How do you hold on to a surface made largely of glycine, proline and exposed backbone? Such a patch offers few side chains to grip, so a binder has to fit closely against bare chain, find hydrogen bonds there, and use the few greasy or charged groups nearby. That is the problem posed by this site on the large ribosomal subunit protein uL11 from Gemmatimonas aurantiaca, and our binder is a 75-residue miniprotein. Every structure and every verdict on binding below comes from computation, and no experiment stands behind any of them.

The target sequence: MAKKVTGFVKLQIPAGKANPAPPVGTALGPQGINIMGFCKEFNARTQGGDMIIPVEVTIYADKSFTFILKTPPAAELIKKELGVERGSGQPNKVKVGTITRAQLEKIATTKMPDLNCESMESAVAMIAGAARSMGITVKD
The starting binder: QRLYDLNLPEGAEGDYREFMGMAKLYRDNEAIFERQARYFVEEILREYPDWRERSGFTDEELVERFVEVYREIIA

On the target, the site runs from Asn19 through the glycines and prolines to Lys40, with Lys63 close by. In the starting model, binder helix 1 places Phe19 on target Met36 and Met22 on target Pro20. Helix 2 does more: Ile32 lies on target Gly29, Gln36 and Tyr39 hydrogen-bond to target backbone, and Glu43 forms a salt bridge with target Lys40. The starting design is our first parent.

Is binding impaired by Gln36Asn, a mutation in the middle of helix 2?

Result: Yes, and the predicted loss is large; the parent stays. Gln36 hydrogen-bonds through its side chain to the backbone of target Ile33 and Ile35, and also rests against Ile35. With Asn36 the model no longer settles on a trustworthy placement. Asparagine keeps the amide but is shorter, so lost reach is a likely reason.

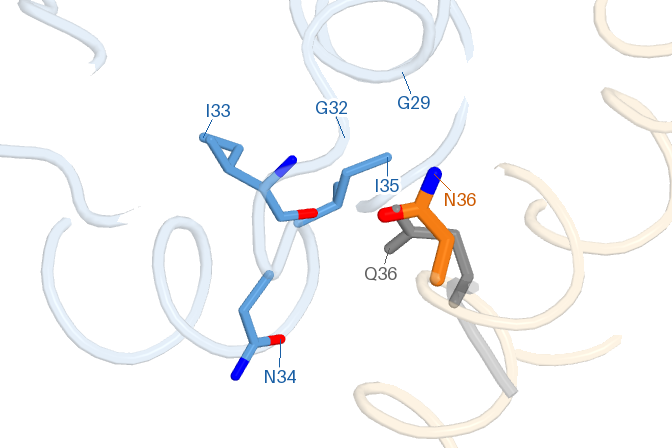
Gln36Asn, with the old side chain in gray, the new one in orange and target residues Gly29, Gly32, Ile33, Asn34 and Ile35 in blue. Each close-up shows one of several predicted models, with close polar atoms joined by dashes; the text goes by what most predictions agree on, which may be fewer bonds.

Does Leu45Ala, further along helix 2, bring about stronger binding than that of the parent?

Result: Yes, stronger binding is predicted, and Leu45Ala is carried forward. Yet neither leucine nor alanine has a steady contact with the target here. Elsewhere, binder Leu25 now meets target Pro22 and binder Tyr26 meets target Ile35. Those gains accompany the mutation, but the contacts don't show how it would cause them.

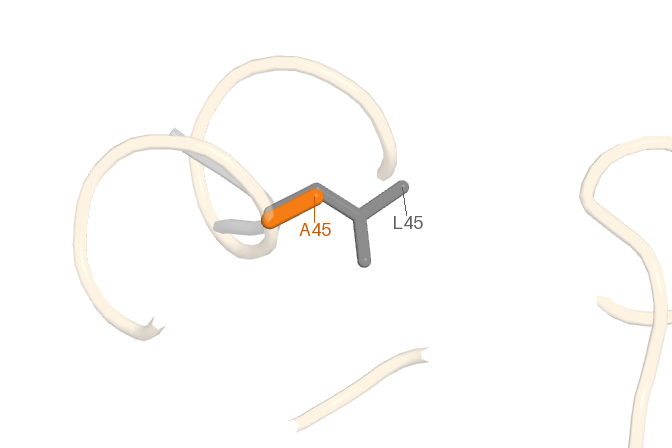
Leu45Ala on binder helix 2, with no target residue close enough to be drawn.

Should we expect Ile32Phe, near the start of helix 2, to boost binding?

Result: No, expect a decline; the parent is kept. Phe32 still covers target Gly29 and even adds Ile35. Around it, though, Asp15 loses target Met36, Glu18 loses Pro20, and Leu25 trades Pro22 for Ala21, while Tyr26 gains a hydrogen bond to the backbone of Pro20. Perhaps the larger ring disturbs its neighbors more than its own contacts repay.

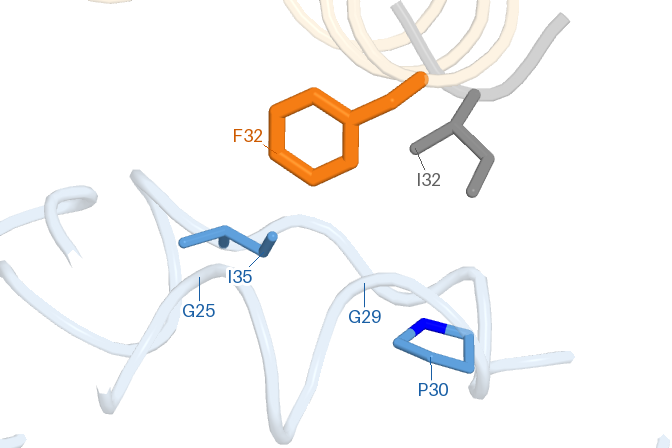
Ile32Phe beside target residues Gly25, Gly29, Pro30 and Ile35.

Is binding to the target preserved, improved, or reduced following Glu43Asp, toward the far end of helix 2?

Result: Improved, by prediction, so Asp43 joins Ala45 in the new parent. The salt bridge to target Lys40 seen at the start has already loosened in the current parent, where Glu43 only grazes that lysine. Asp43 instead hydrogen-bonds to target Asn34. The same charge on a shorter side chain may suit this spot better.

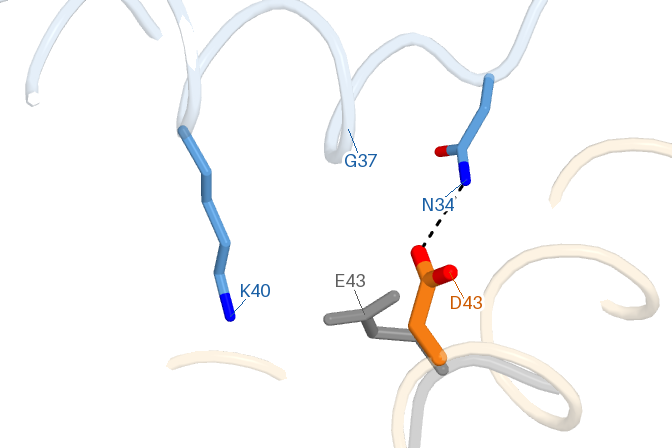
Glu43Asp near target residues Asn34, Gly37 and Lys40.

Is binding diminished in the Glu18Tyr variant, changed on helix 1?

Result: Yes, diminished, according to the model, and the parent remains. Glu18 lies against target Pro20 and Met36, and Tyr18 touches the same pair. What disappears is a neighbor's contact, that of binder Met22 with target Met36. The bulk of the aromatic ring may be crowding this area, though that is only an inference.

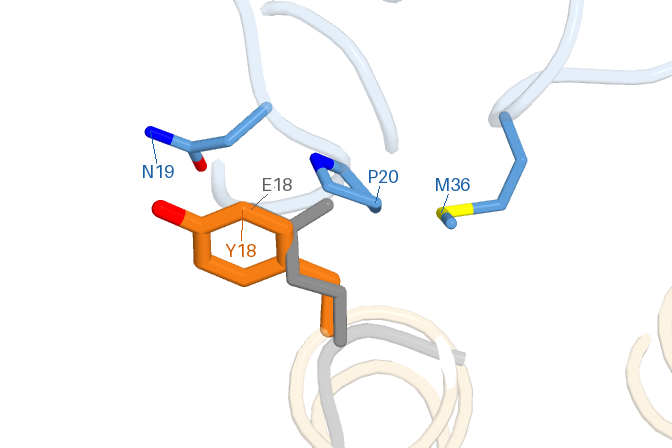
Glu18Tyr near target residues Asn19, Pro20 and Met36.

True or false: compared with the parent, Met22Ile on helix 1 changes binding very little?

Result: False; binding is predicted to deteriorate, and Met22 stays. The methionine reaches both target Pro20 and target Met36, whereas Ile22 keeps only the proline. Both side chains are hydrophobic, so greasiness alone doesn't settle the matter. Isoleucine's shorter reach is the simplest explanation.

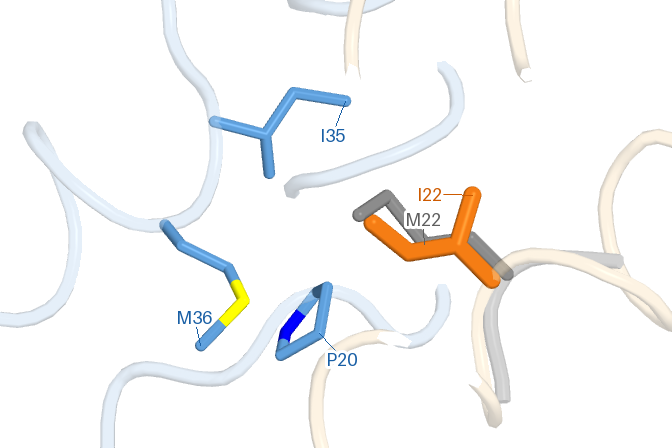
Met22Ile near target residues Pro20, Ile35 and Met36.

Is binding impaired by Phe40Val, on helix 2?

Result: Yes, severely so in the prediction; Phe40 is retained. Its direct contact explains little, since phenylalanine and valine alike make only a glancing approach to target Met36. Two contacts vanish elsewhere, Met22 with target Met36 and Tyr26 with target Ile35. Whether they account for so large a drop is unclear, so keep them in mind.

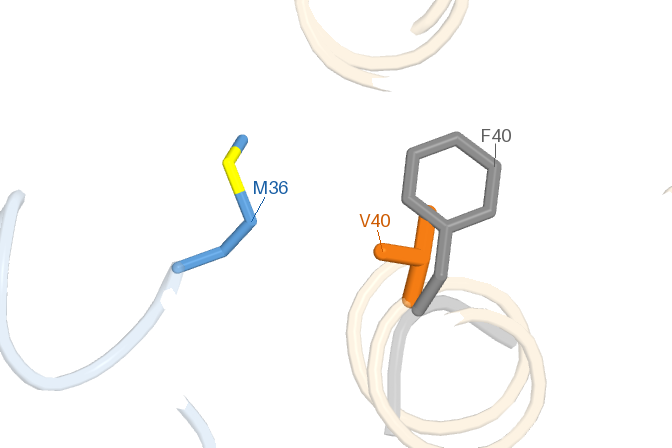
Phe40Val near target Met36.

Does Asp15Tyr, on helix 1, bring about stronger binding than that of the parent?

Result: No, binding weakens greatly in the prediction, and Asp15 is kept. The aspartate forms a salt bridge with target Lys40 and also lies against target Met36. Tyr15 comes only loosely near the lysine and loses the methionine. Removing a negative charge that faces a positive one is a plausible cause.

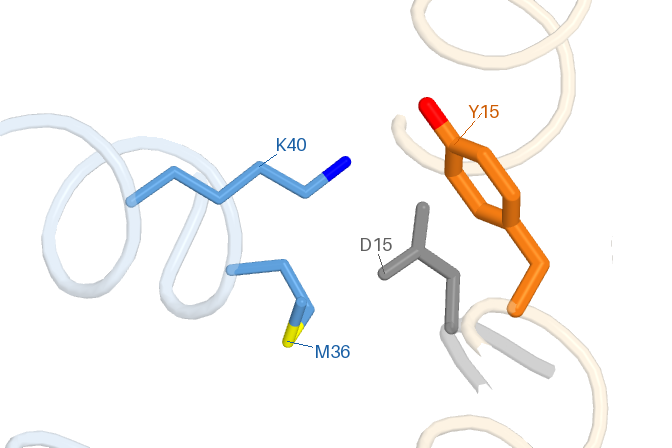
Asp15Tyr near target residues Met36 and Lys40.

Should we expect Arg35Ser, on helix 2, to boost binding?

Result: No, expect a decline; the parent is unchanged. Arg35 lies along target Gly32, and Ser35 scarcely reaches it. A glycine has no side chain to meet the binder halfway, so the long arginine probably covers ground that the small serine can't.

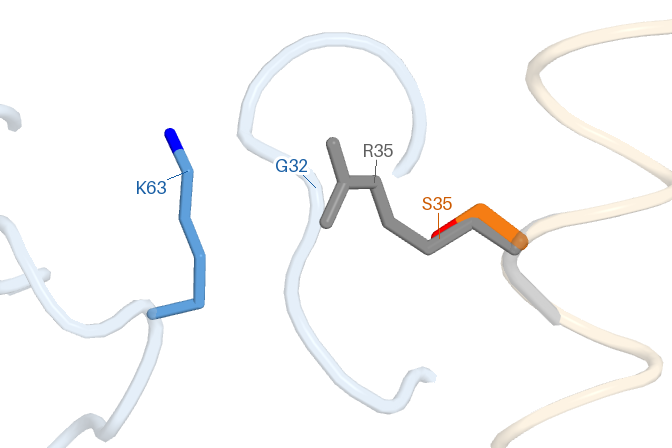
Arg35Ser near target residues Gly32 and Lys63.

Is binding preserved, improved, or reduced following Tyr39Gln, on helix 2?

Result: Reduced, and by a wide margin in the prediction; Tyr39 stays. The tyrosine covers target Gly32, Ile33 and Asn34 and hydrogen-bonds to the backbone of Gly32. With Gln39, the model can't place the interface with confidence. Glutamine is still polar but has no ring, so is it the ring or the hydroxyl that matters? This mutation alone can't say.

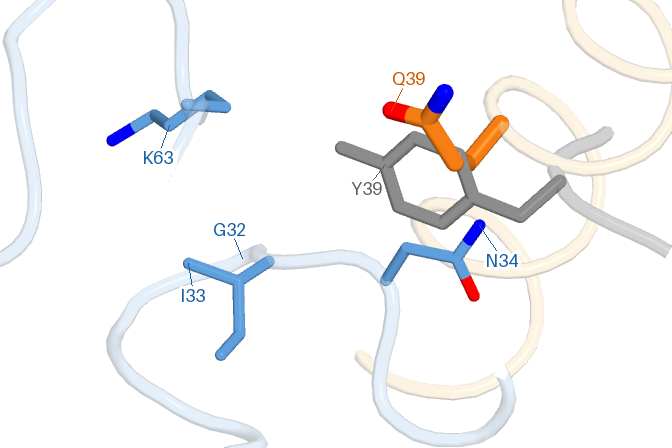
Tyr39Gln near target residues Gly32, Ile33, Asn34 and Lys63.

Is binding diminished in the Leu25Asp variant, changed in the loop after helix 1?

Result: Yes, diminished, the model predicts, and Leu25 is kept. The leucine touches target Pro22 and Gly25, while Asp25 holds on to the proline alone. Either the lost contact or the charge now set against a nonpolar proline could be to blame.

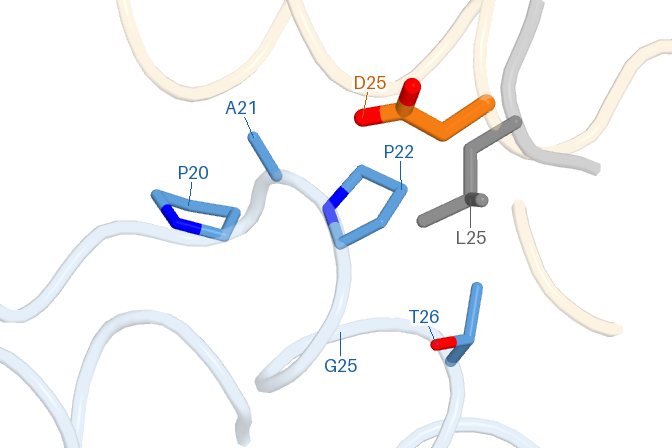
Leu25Asp near target residues Pro20, Ala21, Pro22, Gly25 and Thr26.

True or false: compared with the parent, Phe19Val on helix 1 changes binding very little?

Result: True, as far as the model can tell; the parent stays. Both side chains only brush target Met36. Now recall Phe40Val: the same two contacts vanish here, Met22 with target Met36 and Tyr26 with target Ile35, yet the predicted binding holds. Those losses therefore can't by themselves explain the collapse at position 40.

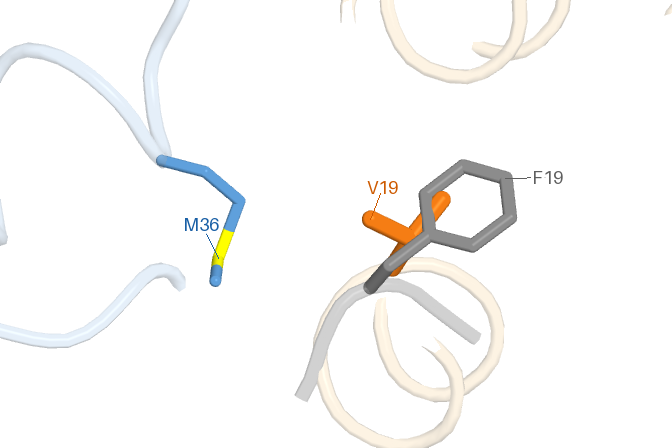
Phe19Val near target Met36.

Is binding impaired by Tyr26Phe, in the loop between the helices?

Result: Not at all; it's predicted to be enhanced, and Phe26 enters the parent beside Asp43 and Ala45. Tyr26 hydrogen-bonds to the backbone of target Gly25 and lies on Gly29 and Ile35. Phe26 gives up that bond but covers all three residues. Leu25 also gains target Thr26, and Ile32 gains Pro30. A less polar ring seems to suit this mostly nonpolar pocket.

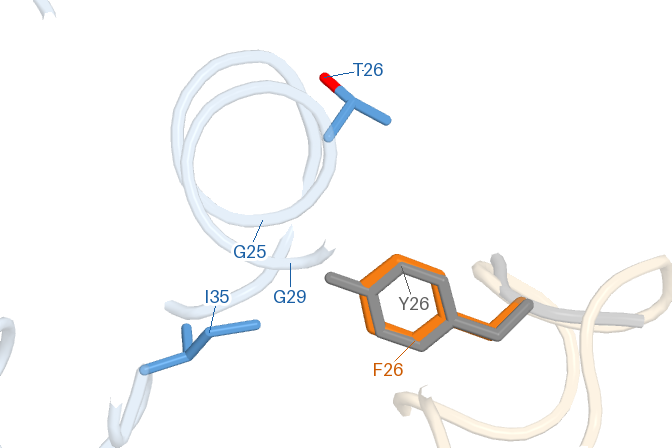
Tyr26Phe near target residues Gly25, Thr26, Gly29 and Ile35.

Does Asp43Gln, on helix 2, bring about stronger binding than that of the parent?

Result: No; predicted binding matches the parent, which is kept. Asp43 hydrogen-bonds to target Asn34. Gln43 loses that bond and hovers near target Met36 and Lys40. So neither the bond nor the negative charge looks essential here, which weakens any simple account of why aspartate did well earlier.

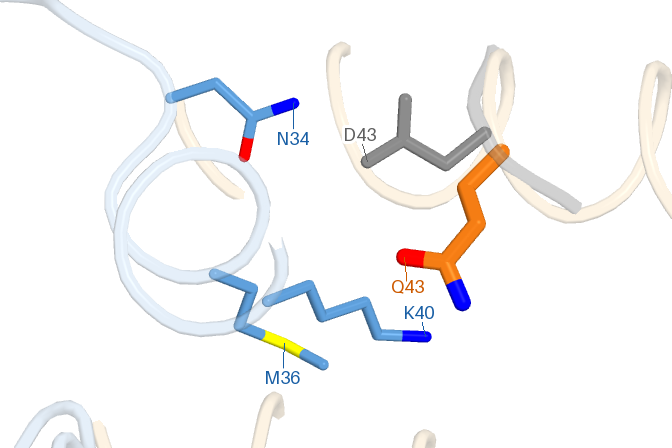
Asp43Gln near target residues Asn34, Met36 and Lys40.

Should we expect Glu18Met, on helix 1, to boost binding?

Result: No, expect no change; Glu18 stays. Met18 touches target Pro20 and Met36, just as the glutamate does. Compare Tyr18, which met the same residues and fared worse. Since methionine also lacks the charge, losing it is unlikely to be what hurt the tyrosine variant; size or shape is the better suspect.

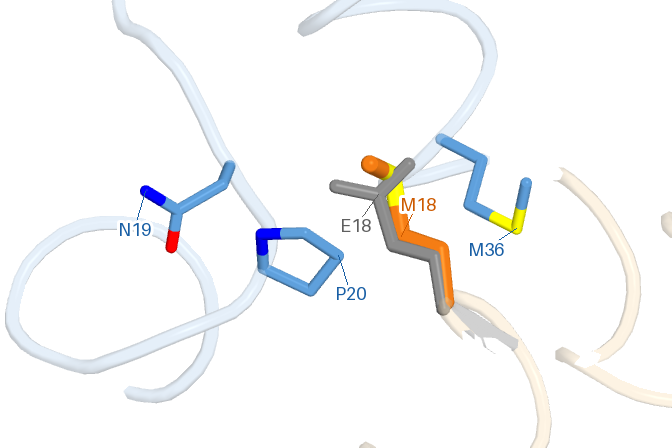
Glu18Met near target residues Asn19, Pro20 and Met36.

Is binding preserved, improved, or reduced following Ile32Gln, on helix 2?

Result: Reduced, by prediction, and Ile32 is kept. The isoleucine sits on target Gly29 and Pro30, but Gln32 only skims them. Phe26 also loses target Gly25, and Tyr39 loses its packing on target Gly32. A polar side chain is probably a poor match for this nonpolar spot.

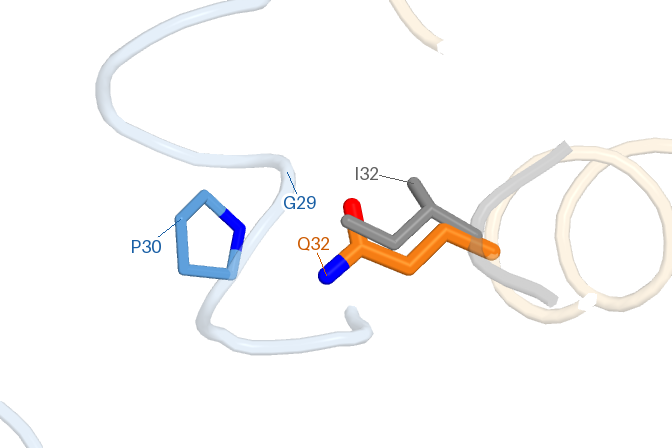
Ile32Gln near target residues Gly29 and Pro30.

Is binding diminished in the Leu25Val variant, in the loop?

Result: No, it is undiminished in the model, though not better either, so the parent stands. Leu25 touches target Pro22, Gly25 and Thr26; Val25 keeps only Pro22. That is also all Asp25 kept, yet the aspartate fared worse. The charge, rather than the lost contacts, now looks like the likelier culprit there.

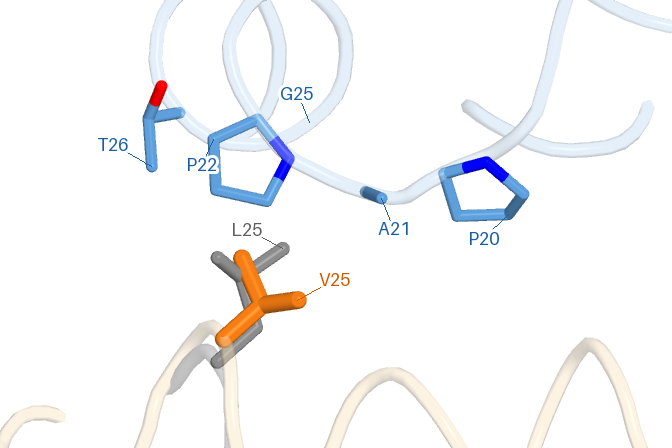
Leu25Val near target residues Pro20, Ala21, Pro22, Gly25 and Thr26.

True or false: compared with the parent, Tyr39Phe on helix 2 changes binding very little?

Result: True, the model predicts; Tyr39 is kept. Phe39 loses the hydrogen bond to the backbone of target Gly32, along with the packing there, but still covers Ile33 and Asn34. This answers our question from Tyr39Gln: the ring appears to matter more than the hydroxyl.

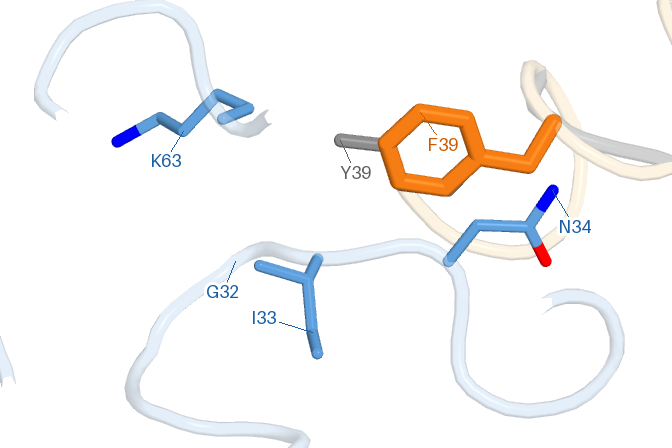
Tyr39Phe near target residues Gly32, Ile33, Asn34 and Lys63.

Is binding impaired by Gln36Met, on helix 2?

Result: Yes, and again the predicted loss is large; the parent stands. Gln36 hydrogen-bonds to the backbone of target Ile33 and Ile35, and methionine, similar in length, has no amide to do so. The model again finds no placement it can trust. Asparagine had the amide without the length, so this position seems to need both.

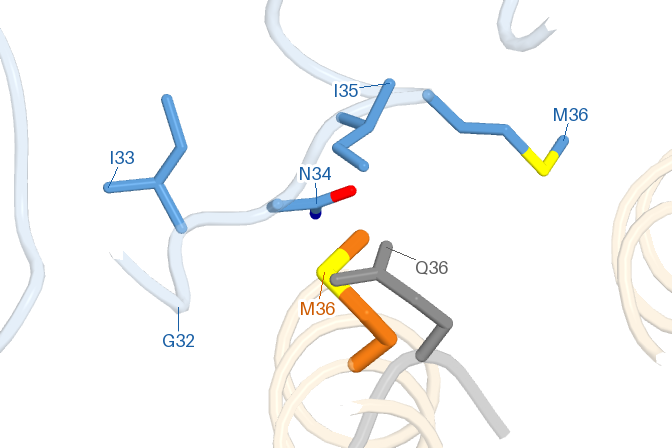
Gln36Met near target residues Gly32, Ile33, Asn34, Ile35 and Met36.

The best design overall is therefore the parent we now hold, the start plus Leu45Ala, Glu43Asp and Tyr26Phe. It is predicted to bind far better than the starting design.

The final binder: QRLYDLNLPEGAEGDYREFMGMAKLFRDNEAIFERQARYFVEDIAREYPDWRERSGFTDEELVERFVEVYREIIA

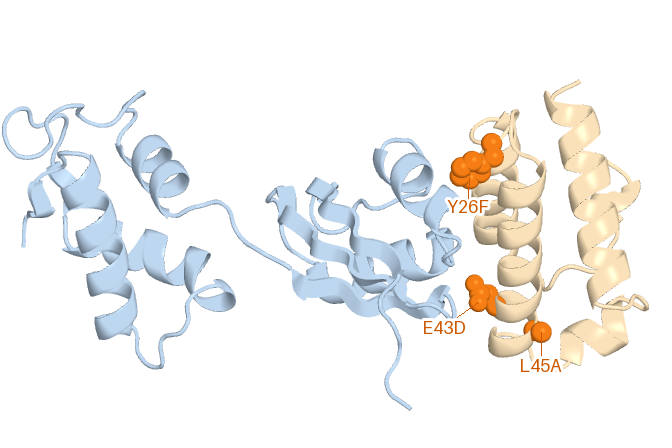
The whole final complex, with the target in pale blue, the binder in pale orange and the side chains that differ from the start as orange spheres.

So what does this target want from a binder? The predictions favor a helix 2 that reads the exposed backbone. Keep glutamine at 36, where both a shorter amide and a nonpolar side chain of similar length fail badly. Keep an aromatic ring at 39, with or without its hydroxyl. At 32, isoleucine is favored over both a bulky ring and a polar chain, and at 35 a long arginine over a small serine.

On helix 1, the predictions favor a negative charge at 15, facing target Lys40, and methionine at 22. Position 18 accepts glutamate or methionine but not tyrosine, and 19 tolerates valine. In the loop, choose an aliphatic side chain at 25, avoid aspartate there, and prefer phenylalanine at 26.

Some advice stays tentative. Aspartate beats glutamate at 43, yet glutamine does as well as aspartate. Alanine at 45 and phenylalanine at 40 are favored for reasons the contacts don't reveal.